User: How does this starting antibody Fv sit on ferrous iron transport protein A from Micrococcaceae?

Target: MNRALELLSALPLGTRVVVRYRIEGGSTDVLGGLTARDALGVTVATRAGDVVVALADVQLAKPVPPPPPRRSR

Starting design: VH: EVQLVESGGGLVQPKGSLKLSCAASGFTFSSYDMNWVRQAPGKGLEWVARIDDKSRSYATYYADSVKDRFTISRDDSQSMLYLQMNNLKTEDTAMYYCVRARLIPSGYDYLNQFEYWGQGTLVTVSA VL: DIQMTQSTSSLSASLGDRVTISCRASQDVTDLLNWYQQKPDGTVKVLIYYADLLASGVPSRFSGSGSGTDYSLTISNLEQEDIATYFCQQIDEDPPTFGGGTKLEIK

Predicted starting complex, target first:
Amino acid sequence: MNRALELLSALPLGTRVVVRYRIEGGSTDVLGGLTARDALGVTVATRAGDVVVALADVQLAKPVPPPPPRRSR
Amino acid sequence: EVQLVESGGGLVQPKGSLKLSCAASGFTFSSYDMNWVRQAPGKGLEWVARIDDKSRSYATYYADSVKDRFTISRDDSQSMLYLQMNNLKTEDTAMYYCVRARLIPSGYDYLNQFEYWGQGTLVTVSA
Amino acid sequence: DIQMTQSTSSLSASLGDRVTISCRASQDVTDLLNWYQQKPDGTVKVLIYYADLLASGVPSRFSGSGSGTDYSLTISNLEQEDIATYFCQQIDEDPPTFGGGTKLEIK
């Protein structure tokens, strides 16, 4: 069992995650909310839209803390 | 294998100009954001400028310290990145690195991850 | 701009030692922090992504930890090839900013 797949199956939906996945010619990352999952993939919500990552392509996954609340920084 | 080779550094007087080049190979250059990052002698690293790939219309971004003096550009047909530096100041003295980045979509903004770095070219601005 | 501070500018250690390099951010960067190695010849490579994810091809003796504003890079079983300067970098907001670096020398 891939450790990343175990993590993605167990995390509460809404958790902020980074997911590294295979693409043509290499790999890339997506960072956003883990909003959906099923037997084939996971959905990571970003400002540019939802990114659907096939479980077969997942290489790494890690939860990250949510962004701080909006206020003067 | 990814290779980034900078050139064009040298000694220049204040208020002078210099143009840096970076020759890229081993990847589809037109598909990547490209960056310049600099390191003053004995100091840390400072991001200088970015130029987006073709899909984002080659948009350019600059650090406040160099805005209006430096111009980043690229020639995808030759796989070349450039930095035109005008009105140079002594604080611009640094090793200048060509850096390939990967644009990462995120929940708020895109993040720019610096994957591959050249070996740098030295610019010395001295009276 | 987020300011990144590496309070130790240089560090000497012996082969086989465990060393820890610290990095502090001026605000919470939510684990969006990378570590880079700059060899004496100027070559730079990424070691750690997102505070603790090891980059491909990087030896397992390197590890990252931390959260919030405080982050660390640990090198166990120090080897000669680990002579380098180490930089942290936040990617939480633009502009990307780097720590001042920690130069590691072997006694």
């Amino acid at each position: 069992m891939n450790r990343a797949l175990e993590l993605l199956s167990a995390l509460p939906l809404g958790t902020r995650v980074v997911v590294r996945y295979r693409i043509e010619g290499g790999s890339t990352d997506v960072l956003g909310g883990l909003t959906a999952r099923d037997a084939l993939g996971v959905t990571v919500a970003t400002r540019a839209g939802d990114v659907v990552v096939a479980l077969a392509d997942v290489q790494l996954a890690k939860p990250v803390p949510p962004p701080p609340p909006r206020r003067s920084r | 294998e990814v290779q980034l080779v900078e050139s064009g550094g040298g000694l220049v007087q204040p208020k002078g100009s210099l143009k840096l080049s970076c020759a890229a190979s081993g990847f589809t250059f037109s598909s990547y954001d490209m960056n310049w990052v600099r390191q003053a002698p004995g100091k840390g690293l400072e991001w200088v400028a970015r130029i987006d790939d073709k899909s984002r219309s080659y948009a350019t971004y600059y650090a406040d310290s160099v805005k209006d003096r430096f111009t980043i550009s690229r020639d995808d047909s030759q796989s070349m990145l450039y930095l035109q530096m005008n009105n140079l100041k002594t604080e611009d003295t640094a090793m200048y690195y060509c850096v390939r980045a990967r644009l990462i979509p995120s929940g708020y903004d895109y993040l720019n991850q610096f994957e591959y770095w050249g070996q740098g070219t030295l610019v010395t601005v001295s009276a | 701009d987020i300011q990144m501070t590496q309070s130790t500018s240089s560090l000497s250690a012996s082969l086989g030692d465990r060393v820890t390099i610290s990095c502090r951010a001026s605000q919470d960067v939510t684990d969006l922090l990378n570590w880079y190695q700059q060899k004496p010849d100027g070559t730079v490579k990424v070691l750690i992504y997102y505070a603790d994810l090891l980059a491909s091809g990087v030896p397992s003796r390197f590890s990252g930890s931390g959260s919030g504003t405080d982050y660390s890079l640990t090198i166990s079983n120090l080897e000669q090839e680990d002579i380098a300067t180490y930089f942290c970098q936040q990617i939480d907001e633009d502009p990307p900013t780097f720590g001042g670096g920690t130069k590691l020398e072997i006694k």

Advisor: All structures and outcomes here come from prediction, and no binding has been measured. Numbering runs sequentially along each chain. H: and L: mark the binder's heavy and light chains, and unprefixed residues are the target's.

The binder covers target strands and neighboring loops. In CDR-H3, H:Arg102 forms a salt bridge with Asp29 near the like-charged Arg20, H:Asp109 pairs with Arg47, and H:Leu111 rests on Leu31.

In CDR-L1, L:Thr30 hydrogen-bonds to Arg16 and joins L:Asp31 against Pro65, while L:Leu32 meets Leu31. In CDR-L2, L:Tyr50 lies across Val18 and Asp29. L:Asp31 and L:Asp52 form salt bridges with Lys62, which L:Leu53 also touches, and the framework's L:Tyr49 leans on Arg20. Each variant is compared with the baseline, the best design so far.

User: H:p.Asp109Pro replaces the aspartate paired with Arg47. Would that be a step backward?

Advisor: No, the prediction is more like standing still, so the baseline stays. Proline makes no lasting target contact, which suggests the salt bridge contributes little.

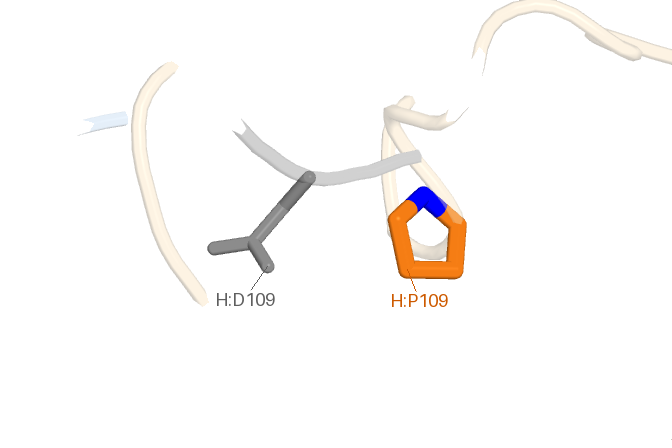
H:p.Asp109Pro with the old binder overlaid on the new pose, old side chain gray and new orange; target residues, blue in close-ups, are too distant to appear. Dashes in these pictures mark polar contacts in a single prediction; the description keeps to bonds found in a majority of the models.

User: L:Tyr50 covers Val18 and hydrogen-bonds to Asp29. What does L:p.Tyr50His do to the strength of the complex?

Advisor: It weakens it greatly in the prediction, leaving no reliable pose. Histidine's smaller ring probably cannot both cover Val18 and reach Asp29 as tyrosine's ring and hydroxyl do.

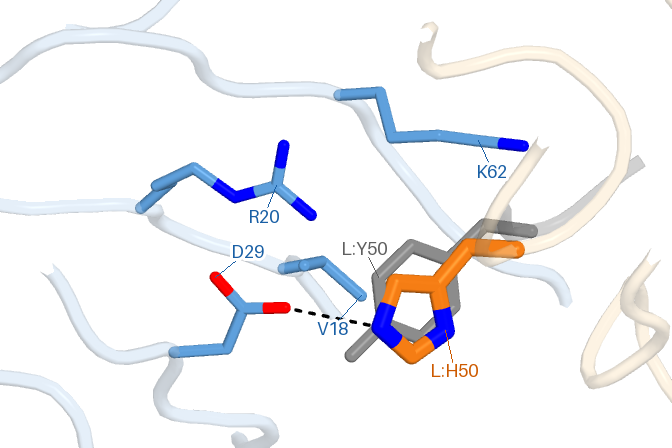
L:p.Tyr50His with the target's Val18, Arg20, Asp29 and Lys62.

User: H:Arg102 pairs with Asp29 but sits near Arg20. Is H:p.Arg102Gly expected to be affinity-enhancing or affinity-reducing?

Advisor: Expected to be strongly reducing, and the binder's placement becomes uncertain. Losing the salt bridge and loosening the loop likely outweigh any relief from charge repulsion.

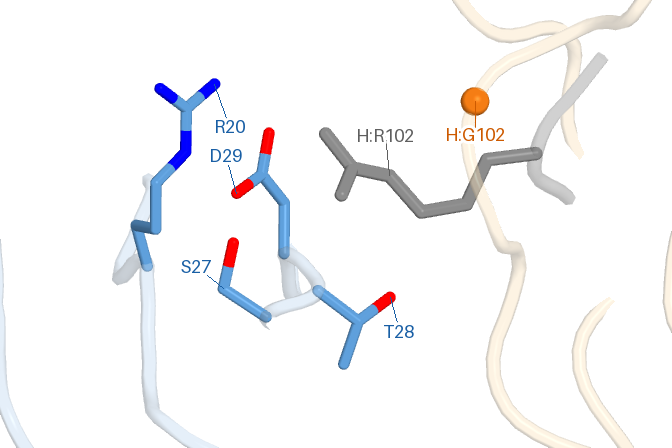
H:p.Arg102Gly laid onto the earlier pose, with the target's Arg20, Ser27, Thr28 and Asp29.

User: L:Leu32 rests against the target's Leu31. Does L:p.Leu32Trp strengthen the binder's hold?

Advisor: No, predicted binding gets much weaker, with no dependable pose. Tryptophan is also hydrophobic, but may be too bulky for this space.

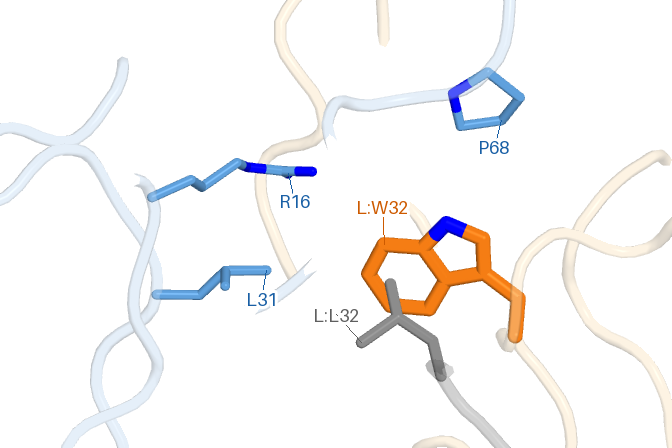
L:p.Leu32Trp with the target's Arg16, Leu31 and Pro68.

User: L:Gln27, in CDR-L1, has no stable target contact. Is binding better after L:p.Gln27Phe, or not?

Advisor: Better, the model predicts, and this becomes the baseline. Phenylalanine settles against Pro68, and L:Thr30 now reaches it too. Aromatic rings fit well against proline, so the swap plausibly adds a grip on the target's proline-rich tail.

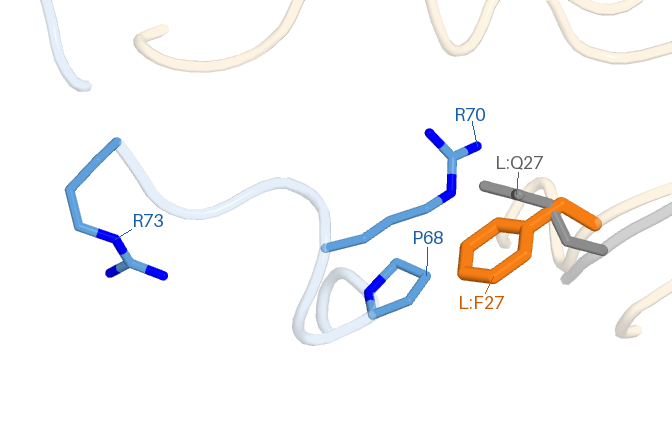
L:p.Gln27Phe with the target's Pro68, Arg70 and Arg73.

User: H:Gly107, in CDR-H3, just grazes Ala48. Would H:p.Gly107Leu set the binder back?

Advisor: Yes, predicted binding worsens. Leucine only brushes Leu31, and H:Gln113 loses a hydrogen bond it makes to Asp29 in the baseline. The loop may need glycine's flexibility or small size here.

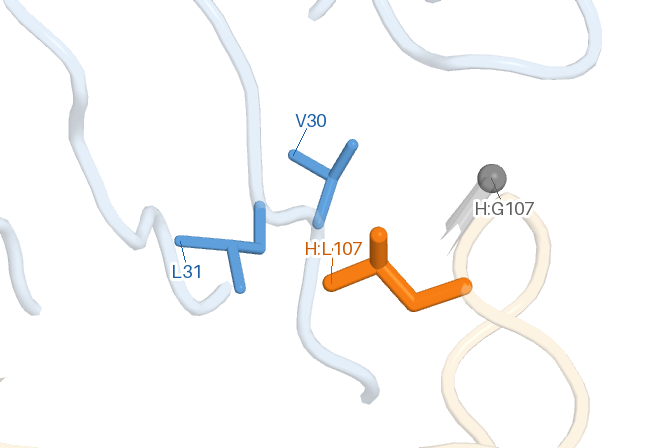
H:p.Gly107Leu with the old binder overlaid on the new pose, beside the target's Val30 and Leu31.

User: In this baseline, L:Tyr50 touches Val18 and Asp29 and also makes a backbone hydrogen bond with Lys62. What does L:p.Tyr50Arg do to the complex?

Advisor: It is predicted to weaken it severely, and no trustworthy pose emerges. Arginine could in principle pair with Asp29, but it gives up the aromatic ring and puts positive charge near Arg20 and Lys62, both probably costly.

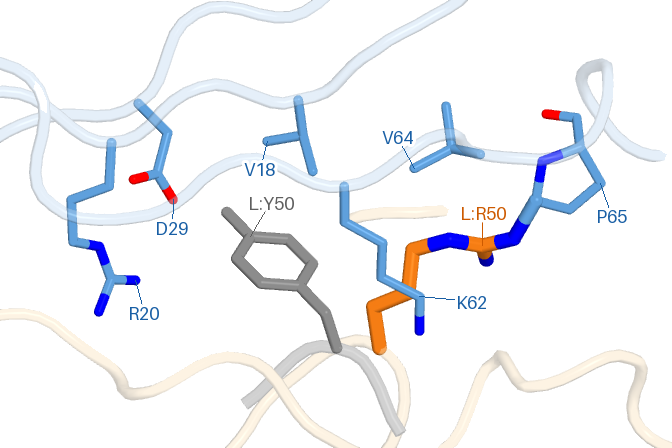
L:p.Tyr50Arg with the target's Val18, Arg20, Asp29 and Lys62.

User: H:Tyr32, in CDR-H1, skims Gly25 and Gly26. Should H:p.Tyr32Leu enhance or reduce affinity?

Advisor: It is expected to reduce it. Leucine has no persistent target contact, and CDR-H3 bonds differently: H:Pro105 and H:Ser106 gain backbone hydrogen bonds to Leu31 and Arg47, while the bonds from H:Leu103 to Thr28 and H:Gln113 to Asp29 disappear. Tyrosine may help position that loop.

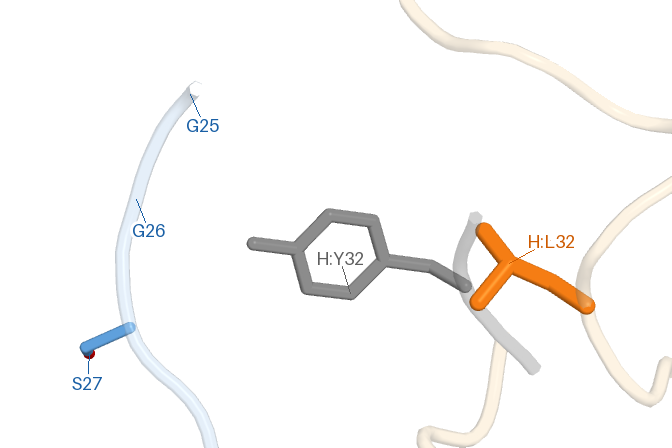
H:p.Tyr32Leu with the target's Gly25, Gly26 and Ser27.

User: Besides its salt bridge, H:Arg102 now lies against Arg20 and Asp29 and hydrogen-bonds to Ser27. Does H:p.Arg102Lys tighten the hold?

Advisor: No, modelled binding gets weaker. Lysine keeps a bond to Ser27's backbone and touches Thr28, but loses the salt bridge and the Arg20 contact. H:Leu103 lets go of Thr28, and new contacts from H:Ile104 and H:Pro105 do not compensate. Charge alone seems insufficient: arginine's flat guanidinium group can serve several partners at once.

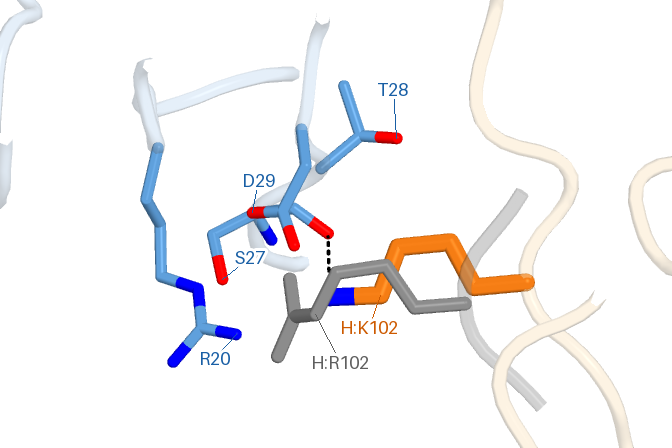
H:p.Arg102Lys with the target's Arg20, Ser27, Thr28 and Asp29.

User: Is binding better after L:p.Tyr50Val, which replaces the ring spanning Val18 and Asp29?

Advisor: No, it is predicted to be far worse. Valine touches Val18 and Lys62 and keeps the backbone bond, but misses Asp29. H:Arg102 and L:Tyr49 both come off Arg20, although L:Leu54 gains a backbone bond there. Together with histidine and arginine, this suggests the site needs tyrosine's combination of ring, reach and hydroxyl.

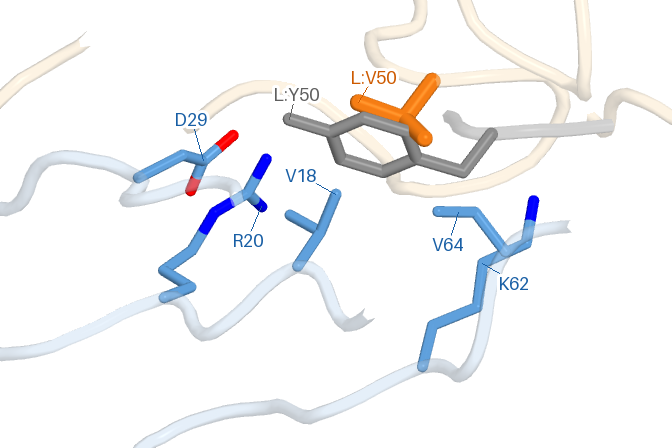
L:p.Tyr50Val with the target's Val18, Arg20, Asp29 and Lys62.

User: H:Ile104, in CDR-H3, makes no consistent target contact. Would H:p.Ile104Ser be a step backward?

Advisor: Yes, computed binding worsens. Serine only grazes Thr28, and the contacts do not explain the loss. Isoleucine might support the loop's shape.

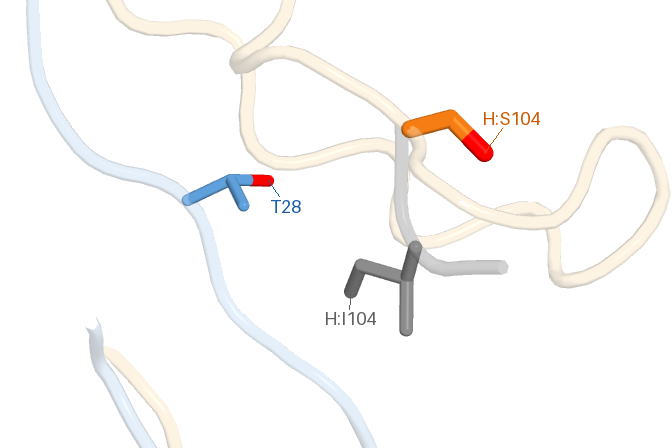
H:p.Ile104Ser with the old binder overlaid on the new pose, beside the target's Thr28.

User: Back at L:Leu32, against the target's Leu31, what does L:p.Leu32Gln do to the strength of the complex?

Advisor: It weakens it sharply, by prediction. Glutamine makes only glancing contact with Arg16 and Leu31. It is near leucine in size, but its polar amide probably suits this hydrophobic spot poorly.

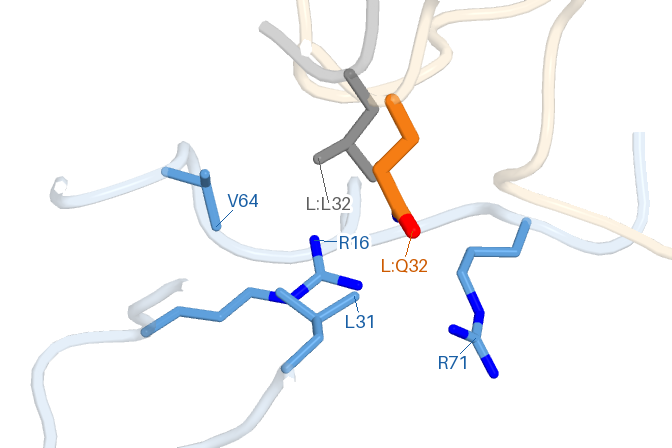
L:p.Leu32Gln with the target's Arg16, Leu31, Val64 and Arg71.

User: L:p.Leu32Val puts a smaller hydrophobic residue by Leu31. Is it expected to be affinity-enhancing or affinity-reducing?

Advisor: Expected to be heavily reducing. Valine scarcely reaches Arg16 and Leu31. H:Pro105 and H:Ser106 gain contacts, but H:Arg102 loses its Arg20 contact and a bond to Ser27, and H:Leu103 its bond to Thr28. With tryptophan and glutamine also faring badly, leucine's size and nonpolar character both seem to matter.

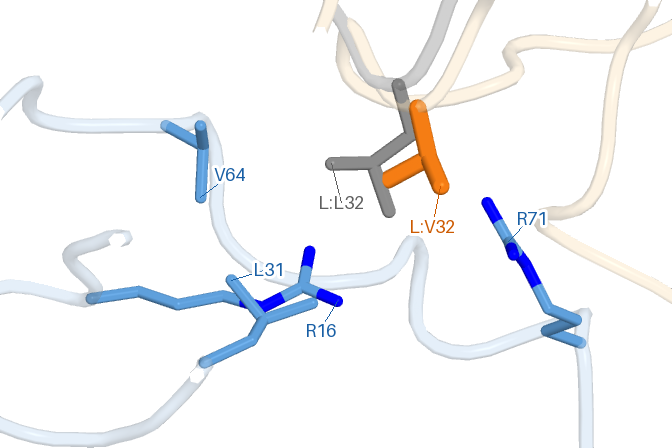
L:p.Leu32Val with the target's Arg16, Leu31, Val64 and Arg71.

User: L:Asp28, in CDR-L1, sits against Pro68. Does L:p.Asp28Tyr strengthen the hold on the target?

Advisor: No, predicted binding gets weaker. Tyrosine still meets Pro68, but L:Thr30 no longer does. The ring may crowd its neighbor, or the negative charge may be useful near this arginine-rich tail.

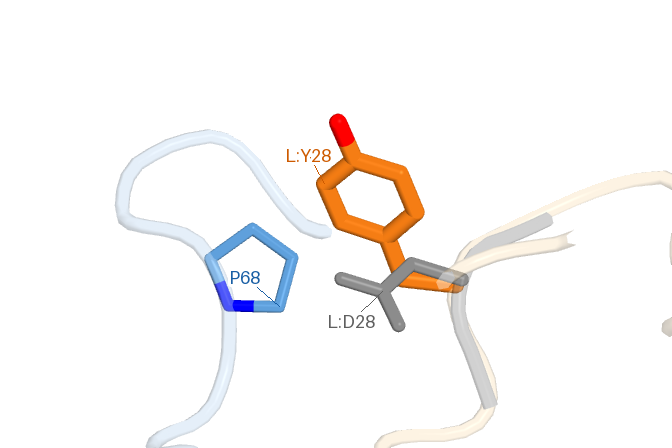
L:p.Asp28Tyr with the target's Pro68.

User: H:Leu103 makes a backbone hydrogen bond with Thr28. Is binding better after H:p.Leu103Val, or not?

Advisor: Not better; the prediction is worse. That bond survives, H:Ile104 reaches Val30 and H:Pro105 bonds to Leu31's backbone, but H:Gln113 loses Asp29 and L:Thr30 loses Pro68. Branching next to the backbone may nudge the loop out of position.

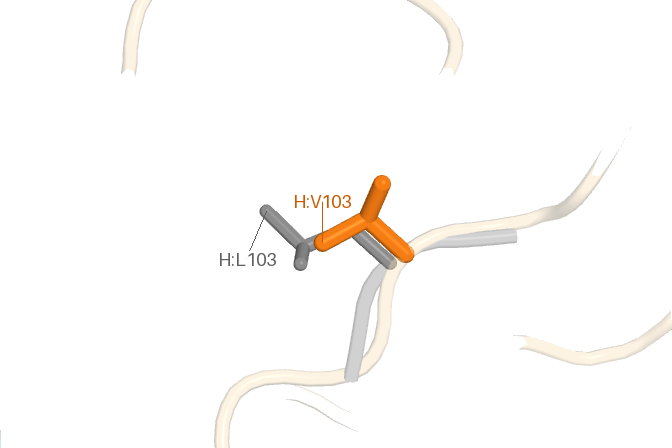
H:p.Leu103Val, with no target residue near enough to draw.

User: H:Pro105, in CDR-H3, only brushes Asp29. Would H:p.Pro105Arg be a step backward?

Advisor: No, it is a predicted step forward and the new baseline. Arginine hydrogen-bonds to Tyr21 and lies along Val30 and Val51, while its backbone bonds to those of Asp29 and Leu31. It supplies the backbone NH that proline lacks, probably helping the loop pair with the target's strand, and its long side chain suits a nonpolar surface with a polar partner nearby.

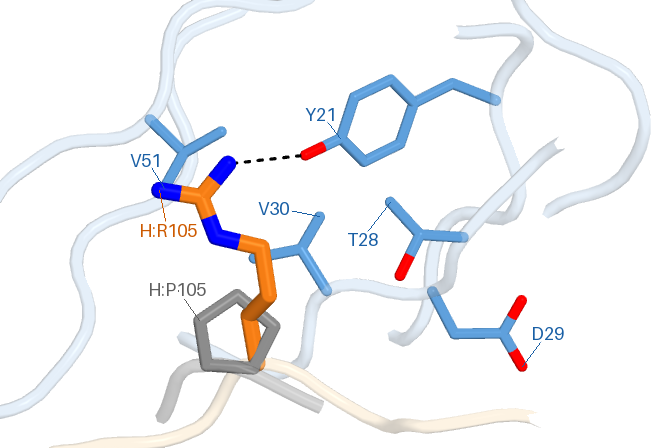
H:p.Pro105Arg with the target's Tyr21, Asp29, Val30 and Val51.

User: Next door, H:Ser106 rests on Leu31. What does H:p.Ser106Glu do to the complex?

Advisor: Nothing notable to its predicted strength, so the baseline stays. Glutamate keeps the Leu31 contact and adds a salt bridge and backbone bond with Arg47, while H:Ile104 reaches Leu31. As at H:Asp109, pairing with Arg47 seems worth little, perhaps because water competes for the charges.

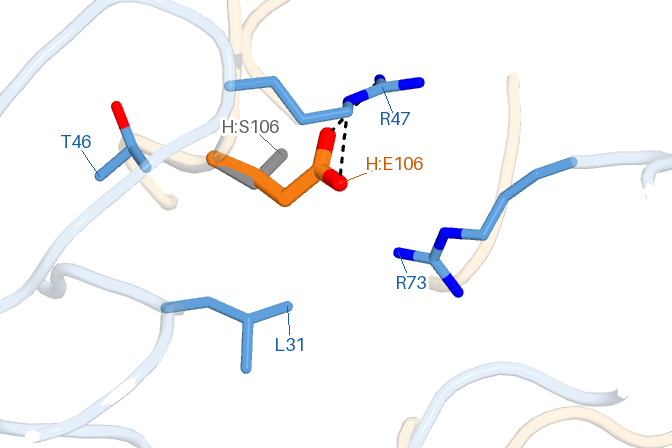
H:p.Ser106Glu with the target's Leu31, Thr46, Arg47 and Arg73.

User: H:Leu103 now makes backbone hydrogen bonds with both Thr28 and Asp29. Should H:p.Leu103Lys enhance or reduce affinity?

Advisor: It is expected to do neither, and the swap is not kept. The Asp29 bond remains, the Thr28 bond goes, and H:Ser106 gains a backbone bond to Arg47. This position seems to work mainly through its backbone. Lysine, like leucine, lacks valine's early branch, though valine was compared on an earlier baseline.

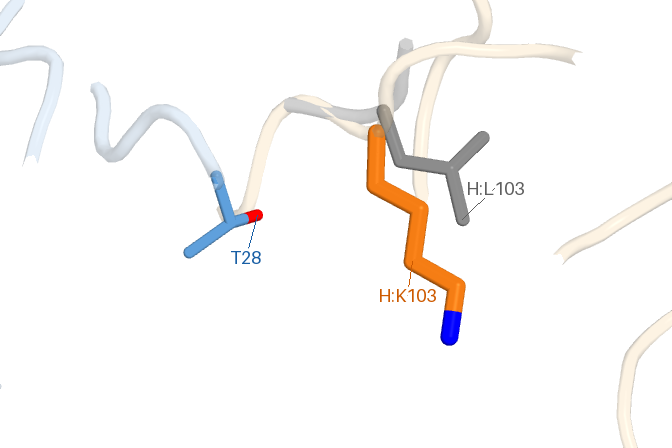
H:p.Leu103Lys with the target's Thr28.

User: Which design comes out best overall?

Advisor: The one carrying L:p.Gln27Phe/H:p.Pro105Arg. It is predicted to bind far better than the start, with a confidently modelled interface. In that model L:Phe27 lies against Arg73, while L:Asp28 covers Pro68, so the ring's exact partner in the tail is uncertain.

Final design: VH: EVQLVESGGGLVQPKGSLKLSCAASGFTFSSYDMNWVRQAPGKGLEWVARIDDKSRSYATYYADSVKDRFTISRDDSQSMLYLQMNNLKTEDTAMYYCVRARLIRSGYDYLNQFEYWGQGTLVTVSA VL: DIQMTQSTSSLSASLGDRVTISCRASFDVTDLLNWYQQKPDGTVKVLIYYADLLASGVPSRFSGSGSGTDYSLTISNLEQEDIATYFCQQIDEDPPTFGGGTKLEIK

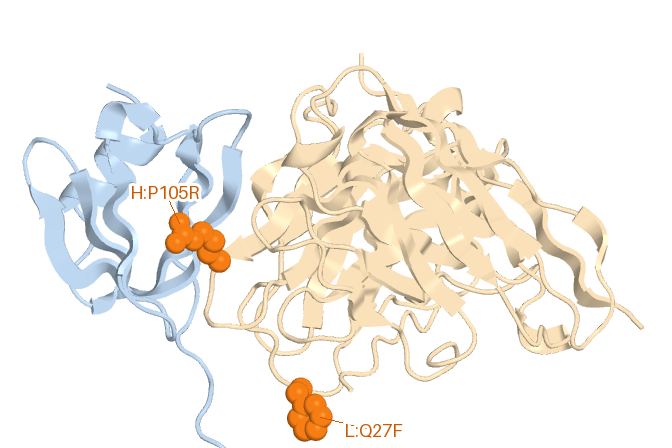
The whole final complex, target pale blue and binder pale orange, with side chains that differ from the start as orange spheres.

User: What does this target want from a binder?

Advisor: The predictions favor a grip centered on the strand carrying Asp29 and Leu31. That means H:Arg102 pairing with Asp29, L:Tyr50 spanning Val18 and Asp29, and L:Leu32 fitting against Leu31. Every replacement tried at these positions lowers predicted binding, even conservative ones.

They also favor H:Arg105, pairing its backbone with the strand while reaching Tyr21, Val30 and Val51, and an aromatic L:Phe27 facing the tail. L:Asp31 and L:Asp52 stay paired with Lys62 in the final model, though no variant tests them.

The predictions argue against bulk at H:Gly107 or L:Asp28, valine at H:Leu103, and smaller residues at H:Tyr32 or H:Ile104, even though some of these make little direct contact. Salt bridges to Arg47 offer little predicted benefit, and extra contacts elsewhere do not appear to make up for loosening the hold around Asp29.